# Designing a minibinder against a c-type cytochrome

The target is a c-type cytochrome from Limisphaerales, or possibly one domain of that protein.

Target sequence: MRQSVHMVIGIPPRSWALAVGVALAVSHASLHADGATLFQKNCAPCHGPKGKPNAKMVRLLGVRDLTQSRISEAEIERQILEGRLEGTRQVMPAFKESLKEAEVKALVQHVLGLRRQSR

The site has a helical part, where the charged K56 and R59 lie beside the hydrophobic M57, L60 and L61, and a strand running from R89 to M92, followed by P93. The binder is a miniprotein of 93 residues.

Starting binder sequence: QKSKKMERLIIKVKADDGKEQKFVRQEMIVDDETPEKIKSLLEKILDDKLSKEEKDDALLEVAPYLSADIVVLLNKHLDSGVMSTVELERRLQ

Computed backbone of the complex, before any changes:
């Protein structure tokens, strides 16, 4: 038996048509540049732009301060790939299905860099 | 049959910030009282008549049931007024 509950507030979201067909022969050389951009897109919404979460994100999701983290490079990679659970709740998303191996490695290096910059 | 039956609850959140649309789906197995609790808290979060403090409190109370992706989208709604829709679907087990 199925029940649906719908809640709509305000005007429905508009659709944005993005221009597609830009040449994608982008051969970015620097993994650092990719890592910084990937971090802002995928990680900063929770971790903050410099890896220091605001108090609200700490309260909502238990977001960890990346500048103070002492976990190994391998553990950083594992957490990016698998995410983090508290019980059955996914409090950090898993990225293994959405990021390529090279992108994950670039993020690992970026996170390590955040520790060095904060010293 | 009984008030403690387990149910499948599906939460779908769509958000549009003017640049990008995001769609997040979460599925969970909960007792039969939990969907109404979640629904009530989400209605508060999305109620333009409530203060920001009241909406923030509702988000904090519902957050333990929600994946990070949904929490982030709902928080963006509260902080910036990004237009969001939330759909709940219940299936009895």
């Amino acid at each position: 038996m199925r029940q649906s509950v719908h809640m709509v507030i305000g005007i429905p979201p508009r659709s944005w048509a993005l221009a597609v067909g830009v040449a994608l022969a982008v051969s970015h050389a620097s993994l650092h540049a990719d890592g910084a951009t990937l971090f802002q897109k995928n990680c900063a919404p929770c971790h903050g732009p410099k890896g220091k979460p605001n108090a609200k994100m700490v309260r909502l999701l238990g977001v960890r301060d990346l500048t103070q983290s002492r976990i190994s490079e391998a553990e950083i990679e594992r957490q990016i790939l698998e995410g983090r659970l508290e019980g059955t709740r996914q409090v950090m998303p898993a990225f293994k299905e959405s990021l390529k191996e090279a992108e994950v490695k670039a993020l690992v290096q970026h996170v390590l860099g955040l520790r060095r910059q904060s010293r | 049959q009984k008030s403690k039956k387990m149910e499948r609850l599906i939460i779908k959140v769509k958000a549009d910030d003017g640049k990008e649309q995001k769609f997040v789906r979460q599925e969970m197995i909960v007792d039969d009282e939990t969907p109404e609790k979640i629904k009530s808290l989400l209605e508060k979060i999305l109620d333009d008549k409530l203060s920001k403090e009241e909406k923030d409190d509702a988000l904090l109370e519902v957050a333990p049931y929600l994946s990070a992706d949904i929490v982030v989208l709902l928080n963006k709604h509260l902080d910036s007024g990004v237009m969001s829709t939330v759909e709940l679907e219940r299936r009895l087990q």

At the outset, binder L59, L60, A63 and V71 cover target L60, while binder D56, N75 and D79 make polar contacts with target K56. The backbone of binder A63, L66 and A68 forms hydrogen bonds to the target strand. Every structure and binding effect described here is computed rather than measured.

Each design is made from, and compared with, the reference, meaning the best binder so far. Mutations always refer to the binder.

## 1. A68L

The A68L mutation leaves predicted affinity about the same. In the binder's third helix, A68 rests against target L61, V91 and P93 and shares a backbone hydrogen bond with Q90. Leucine extends the side-chain contacts to Q90 and M92, but the pose shifts, the hydrogen bond disappears and binder V71 loses touch with target L61. Gains and losses may cancel, and the starting binder remains the reference.

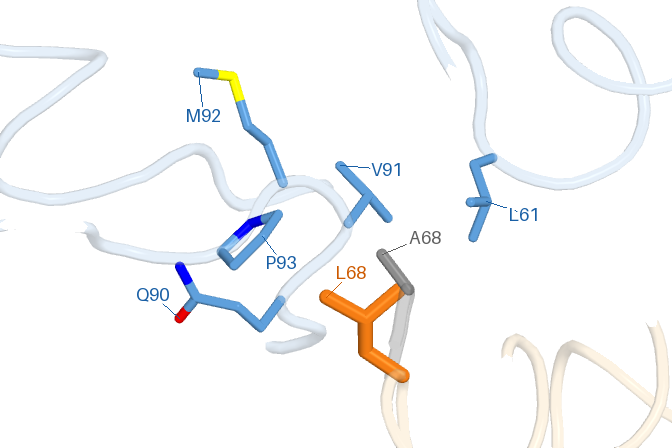
A68L beside target L61, Q90, V91, M92 and P93, with the old side chain in gray, the new one in orange and target residues in blue. The close-ups each come from a single predicted structure, whose polar contacts are dashed; the text goes by what most predictions agree on, which may be fewer bonds.

## 2. D16L

D16L is predicted to be tolerated, without benefit. Position 16 lies in the binder's first strand, where neither aspartate nor leucine makes a lasting contact with the target. A hydrophobic side chain has little to offer without a partner surface, and the mutation is not kept.

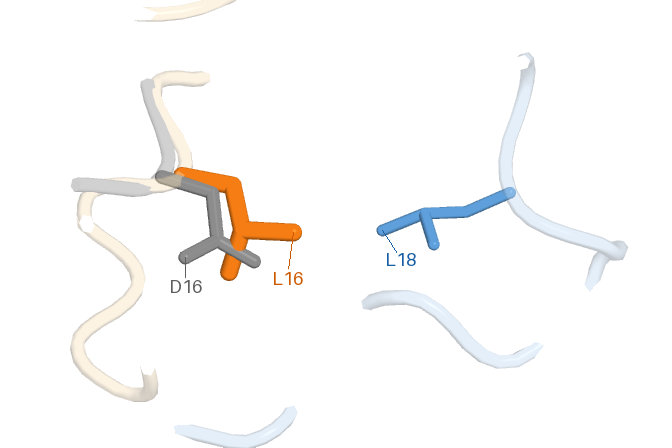
D16L near target L18, with the old binder laid onto the new pose.

## 3. L92F

With L92F, the modelled interaction is essentially unchanged. L92, in the binder's third strand, only grazes target M1, and phenylalanine finds no steady partner. So marginal a contact probably contributes little, and leucine stays.

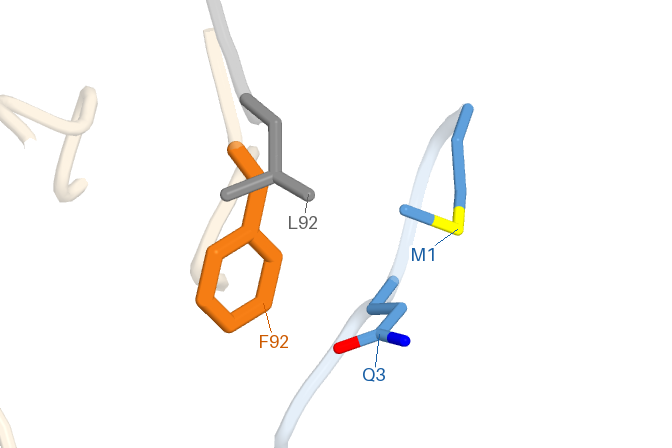
L92F with target M1 and Q3.

## 4. D48E and A63L

Combining D48E with A63L is predicted to be severely damaging, and the binder can no longer be placed reliably on the target. In the reference, the loop residue D48 has no regular target contact, whereas A63, in the second helix, sits against target L60 and hydrogen-bonds through its backbone to R89. Leucine may be too bulky there, although this design alone cannot separate the mutations. Both are discarded.

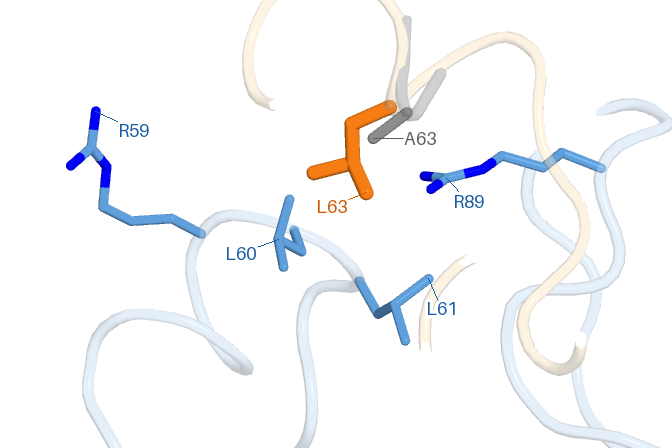
A63L laid onto the earlier pose, with target R59, L60, L61 and R89.

## 5. D16W and V71W

The design carrying D16W and V71W is expected to be a much weaker binder, and its position on the target is uncertain. D16 makes no steady contact and has already accepted leucine, while V71, in the third helix, nestles against target L60 and L61. Crowding by the large indole ring at position 71 is a plausible cause, but an effect of W16 cannot be excluded. Neither is retained.

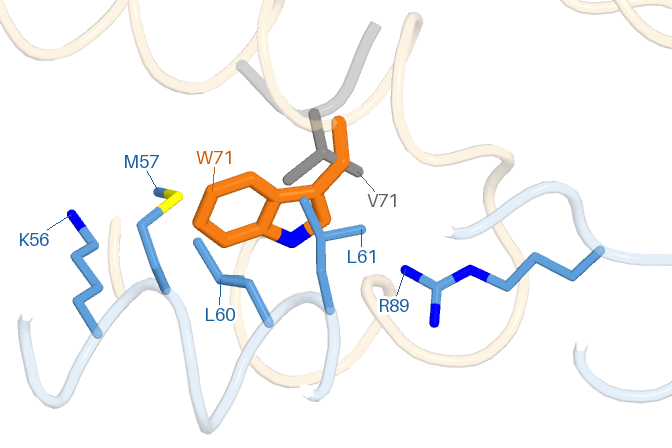
V71W laid onto the earlier pose, with target K56, M57, L60, L61 and R89.

## 6. Q21M

Predicted affinity decreases with Q21M. Neither glutamine nor methionine at this position in the binder's second strand stays in contact with the target, yet the binder adopts a different pose. The local contacts do not explain the decline, and the reference keeps Q21.

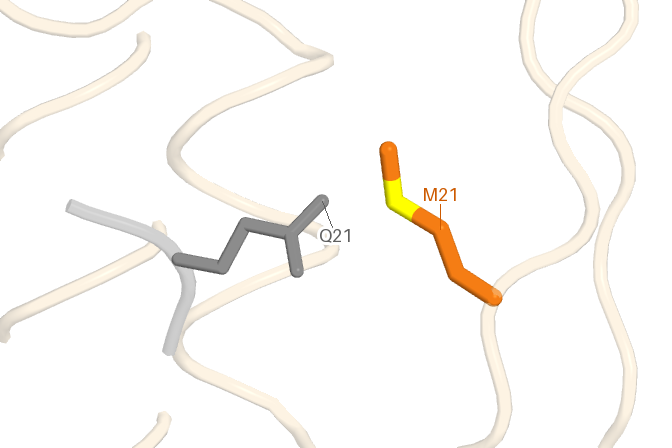
Q21M, with the old binder laid onto the new pose and no target residue close enough to draw.

## 7. D69G and T85I

Together, D69G and T85I have no clear effect on predicted affinity. D69, in the third helix, brushes target P93, a contact that glycine gives up. Position 85, in the third strand, has no steady partner before or after. The pose shifts and binder N75 gains a contact with target L60, but the rearrangement brings no net advantage and the pair is set aside.

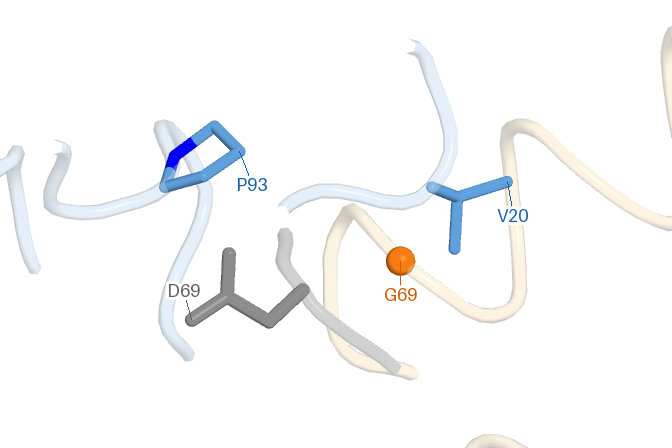
D69G with target V20 and P93.

## 8. V86M

The modelled interaction gets weaker with V86M. In the binder's third strand, V86 lightly touches target M7; methionine does not, and the pose is different. That faint contact hardly explains the result. Valine's branched side chain favors strands, so the cost might arise within the binder itself. V86 is kept.

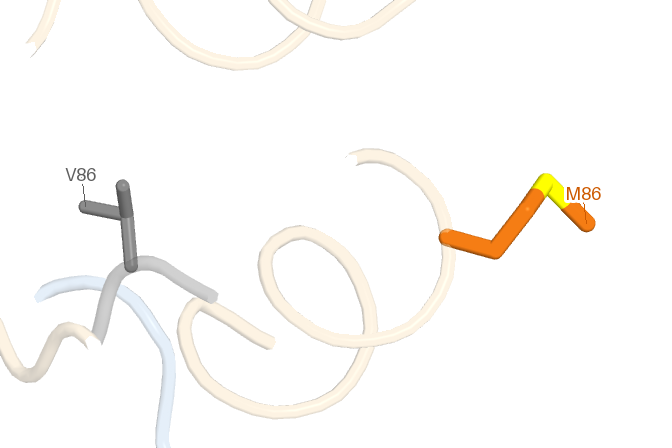
V86M, with the old binder laid onto the new pose and no target residue close enough to draw.

## 9. L88F and E89A

The pair L88F and E89A is predicted to be tolerated, with no gain. Both positions lie in the binder's third strand, where L88 leans on target M7 and E89 skims S4. Both contacts lapse as the pose shifts, which suggests that the target's N-terminal segment provides little grip. The reference is unchanged.

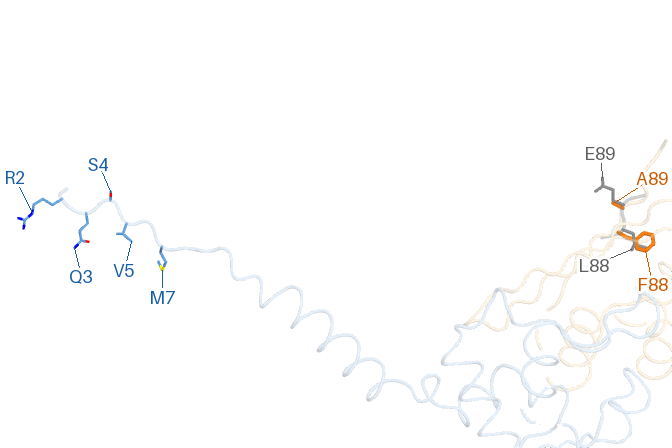
L88F and E89A with target R2, Q3, S4, V5 and M7.

## 10. E87D

Predicted affinity holds steady with E87D. Binder E87, on the same strand, lies against target H6 and hydrogen-bonds to it. Aspartate keeps the charge but is shorter by a methylene group, and in the shifted pose it has no steady target contact. The bond to H6 thus appears dispensable, though removing it brings no benefit and E87 stays.

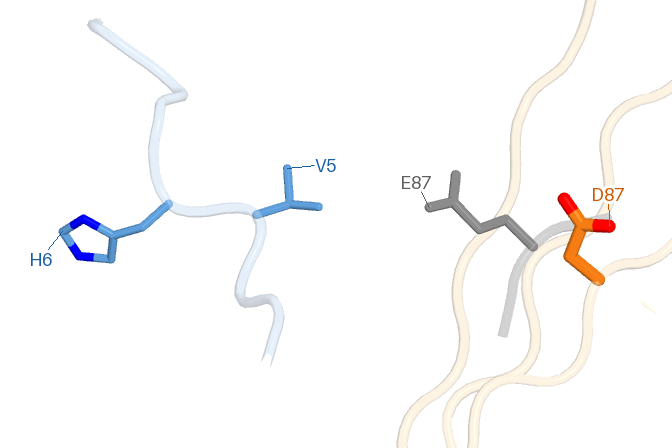
E87D with target V5 and H6.

## 11. D48E

On its own, D48E makes little difference to the modelled interaction. The pose shifts, but neither acidic side chain engages the target from this loop, and the mutation is not adopted. The result does clarify design 4: since D48E alone is tolerated, A63L is the likely source of that large predicted loss.

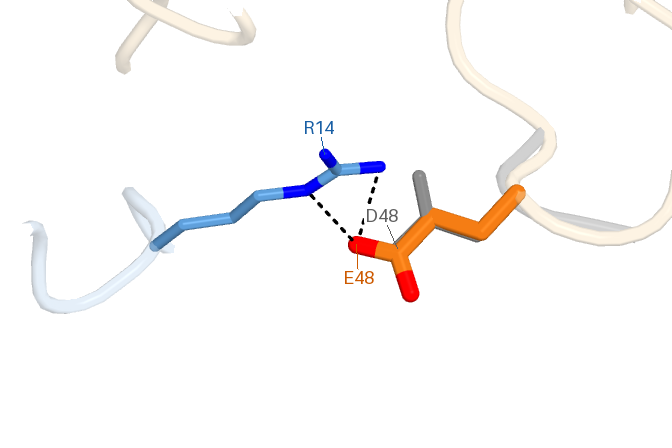
D48E near target R14, with the old binder laid onto the new pose.

## 12. L60F

Predicted affinity is higher with L60F. In the binder's second helix, leucine 60 contacts target R59 and L60. Phenylalanine preserves these contacts and also reaches target K56. Lysine and arginine have long hydrocarbon stems beneath their charged tips, and a broad aromatic ring probably covers these stems and the neighboring leucine more fully. This design becomes the reference.

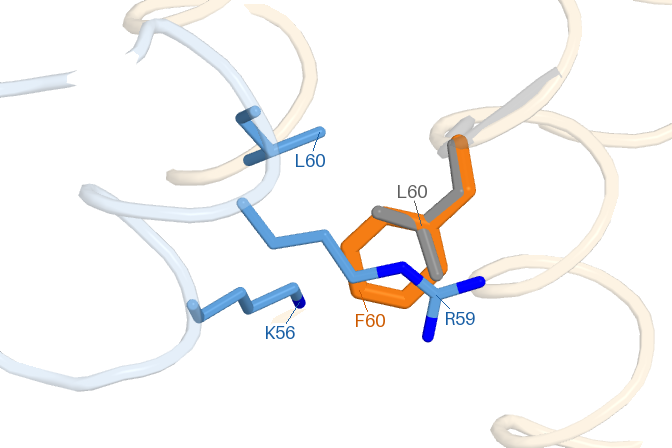
L60F with target K56, R59 and L60.

## 13. V71I

Added to the F60 reference, V71I is expected to give a binder of similar strength. Isoleucine touches target L60 and L61, just as valine does. The site seems to have room for an extra methylene group, but the longer side chain finds no new partner, and valine is retained.

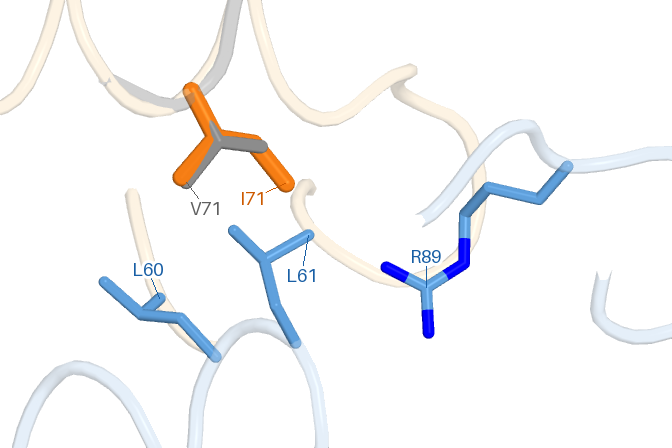
V71I with target L60, L61 and R89, the old binder laid onto the new pose.

## 14. F60M

F60M lowers predicted affinity sharply. Methionine still meets target R59 and L60, but the contact with K56 is lost and the pose shifts. Like the original leucine, methionine is hydrophobic but has no flat ring, which suggests that shape matters here as well as hydrophobicity. The reference keeps F60.

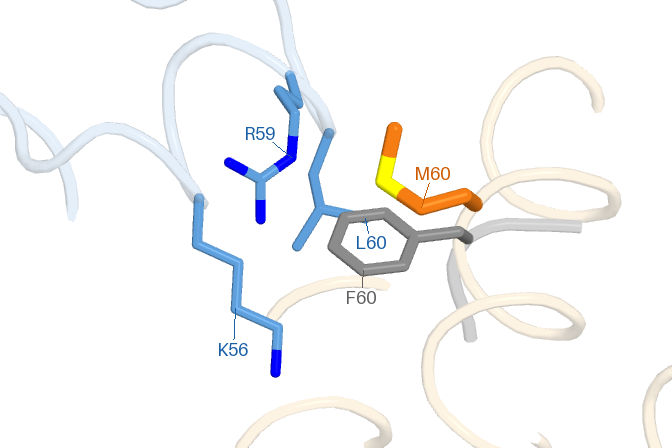
F60M with target K56, R59 and L60.

## 15. L66F and D69A

With L66F and D69A, the modelled interaction gets much weaker, and no dependable binding arrangement emerges. In the reference, the backbone of the binder's loop residue L66 hydrogen-bonds to target R89, and D69 rests on P93. A bulkier residue at 66 might distort the loop, while alanine at 69 might give up useful contact. The tolerance of glycine at 69 in design 7 points toward L66F, but that design had a different background, so the cause remains open. Both mutations are dropped.

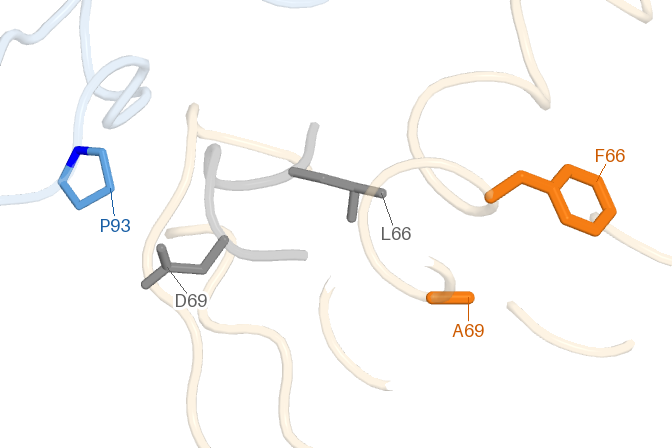
L66F and D69A laid onto the earlier pose, with target P93.

## 16. D31T and S67D

Predicted affinity increases when D31T and S67D are introduced together. Position 31, in the binder's second strand, has no steady target contact with either side chain. In the loop before the third helix, S67 makes only glancing contact with target Q90, whereas D67 settles against it and hydrogen-bonds to its backbone. A carboxylate is a good acceptor for a backbone amide, so this bond is a plausible source of the gain, although neither mutation is tested alone. Both join F60 in the new reference.

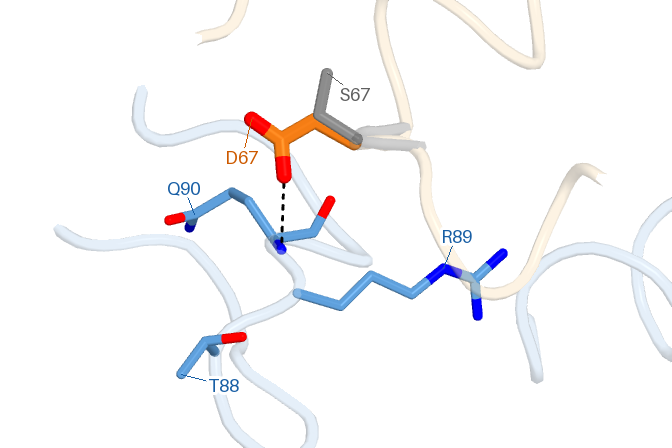
S67D with target T88, R89 and Q90, the old binder laid onto the new pose.

## 17. V71I

In the reference carrying T31, F60 and D67, V71I again leaves predicted affinity about level. Both side chains contact target L60 and L61. The agreement across backgrounds suggests that either branched hydrophobic residue suits this spot, and V71 remains.

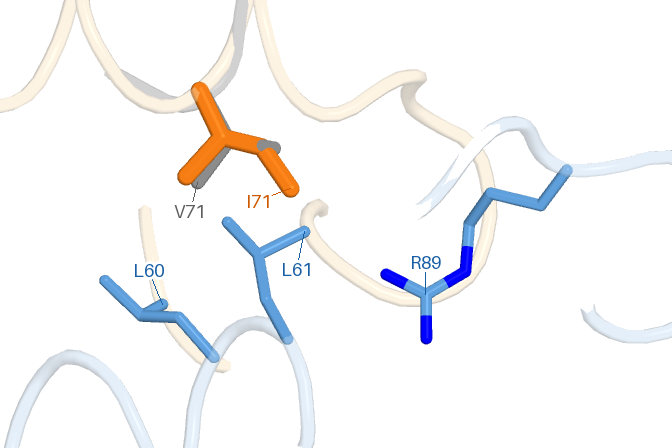
V71I with target L60, L61 and R89.

## 18. A68F and E89I

Predicted affinity is far lower with A68F and E89I. F68 keeps alanine's contacts with target L61, V91 and P93, as well as the backbone hydrogen bond to Q90, and adds packing against Q90. Binder position 89 has no steady partner before or after. As the pose shifts, binder R25 gains a hydrogen bond to target T88, binder A63 and N75 gain contact with target L60, and N75 loses M57.

These contacts do not readily explain the loss. A rigid ring may fit less comfortably at 68 than the leucine tolerated in design 1, but E89I could also contribute. Neither mutation is carried forward.

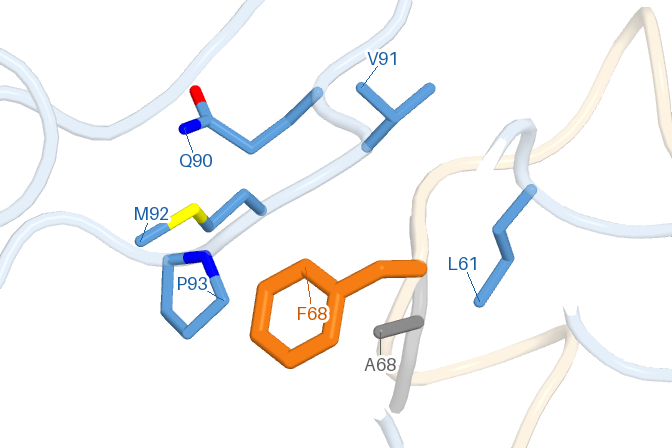
A68F with target L61, Q90, V91, M92 and P93, the old binder laid onto the new pose.

## 19. K14R and F60H

K14R with F60H is predicted to be strongly damaging. Position 14, in the binder's first strand, makes no steady target contact as lysine or arginine. At position 60, histidine keeps only target R59, losing K56 and L60 as the pose shifts. Its ring is smaller and more polar than that of phenylalanine and probably covers this patch poorly. That reading agrees with the leucine and methionine results, though K14R is not tested separately. The reference stands.

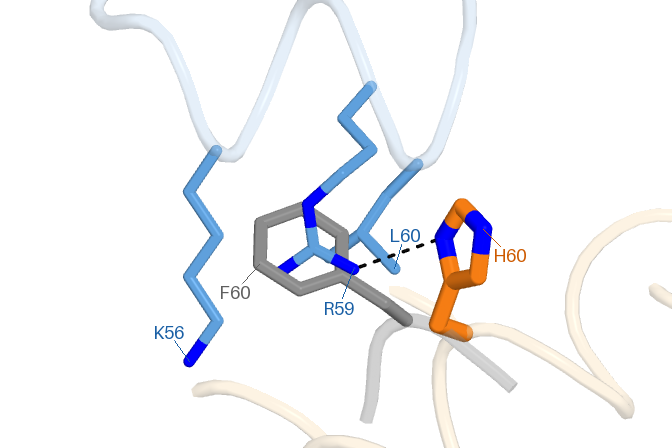
F60H with target K56, R59 and L60.

## What the target wants from a binder

The best binder overall is design 16, which carries D31T, L60F and S67D. Its predicted affinity is much higher than that of the starting binder, and its interface is modelled with confidence.

Final binder sequence: QKSKKMERLIIKVKADDGKEQKFVRQEMIVTDETPEKIKSLLEKILDDKLSKEEKDDALFEVAPYLDADIVVLLNKHLDSGVMSTVELERRLQ

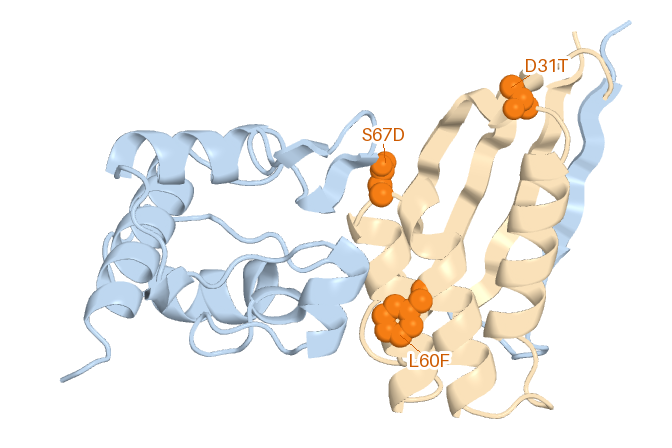
The whole final complex, with the target in pale blue, the binder in pale orange and the side chains that differ from the start as orange spheres.

On the helical part of the site, the predictions favor hydrophobic cover with polar partners alongside. Phenylalanine is the best residue tried at binder position 60, spanning target K56, R59 and L60. Binder L59 adds to the cover of target L60, and valine or isoleucine at 71 fits against L60 and L61. Binder D56 forms a salt bridge with target K56, while N75 hydrogen-bonds to that lysine and touches M57. Binder K52 leaves a like charge nearby. Positions 52, 56, 59 and 75 are never varied, so their preferences are untested.

Along the target strand, the predictions favor a close fit with hydrogen bonds involving the backbone. Binder A63 and L66 bond to target R89, and A68 bonds to Q90 while contacting L61, V91 and P93. Aspartate at 67, introduced together with T31, adds a bond to the Q90 backbone, and binder D69 rests on target P93.

The predictions argue against methionine at 60 and probably against histidine there or leucine at 63. Large aromatic residues at 66, 68 and 71 are also suspect, although each is seen only alongside another mutation. Changes facing the target's N-terminal segment bring no predicted gain, and Q21M and V86M show that even positions with little or no target contact can lower predicted affinity.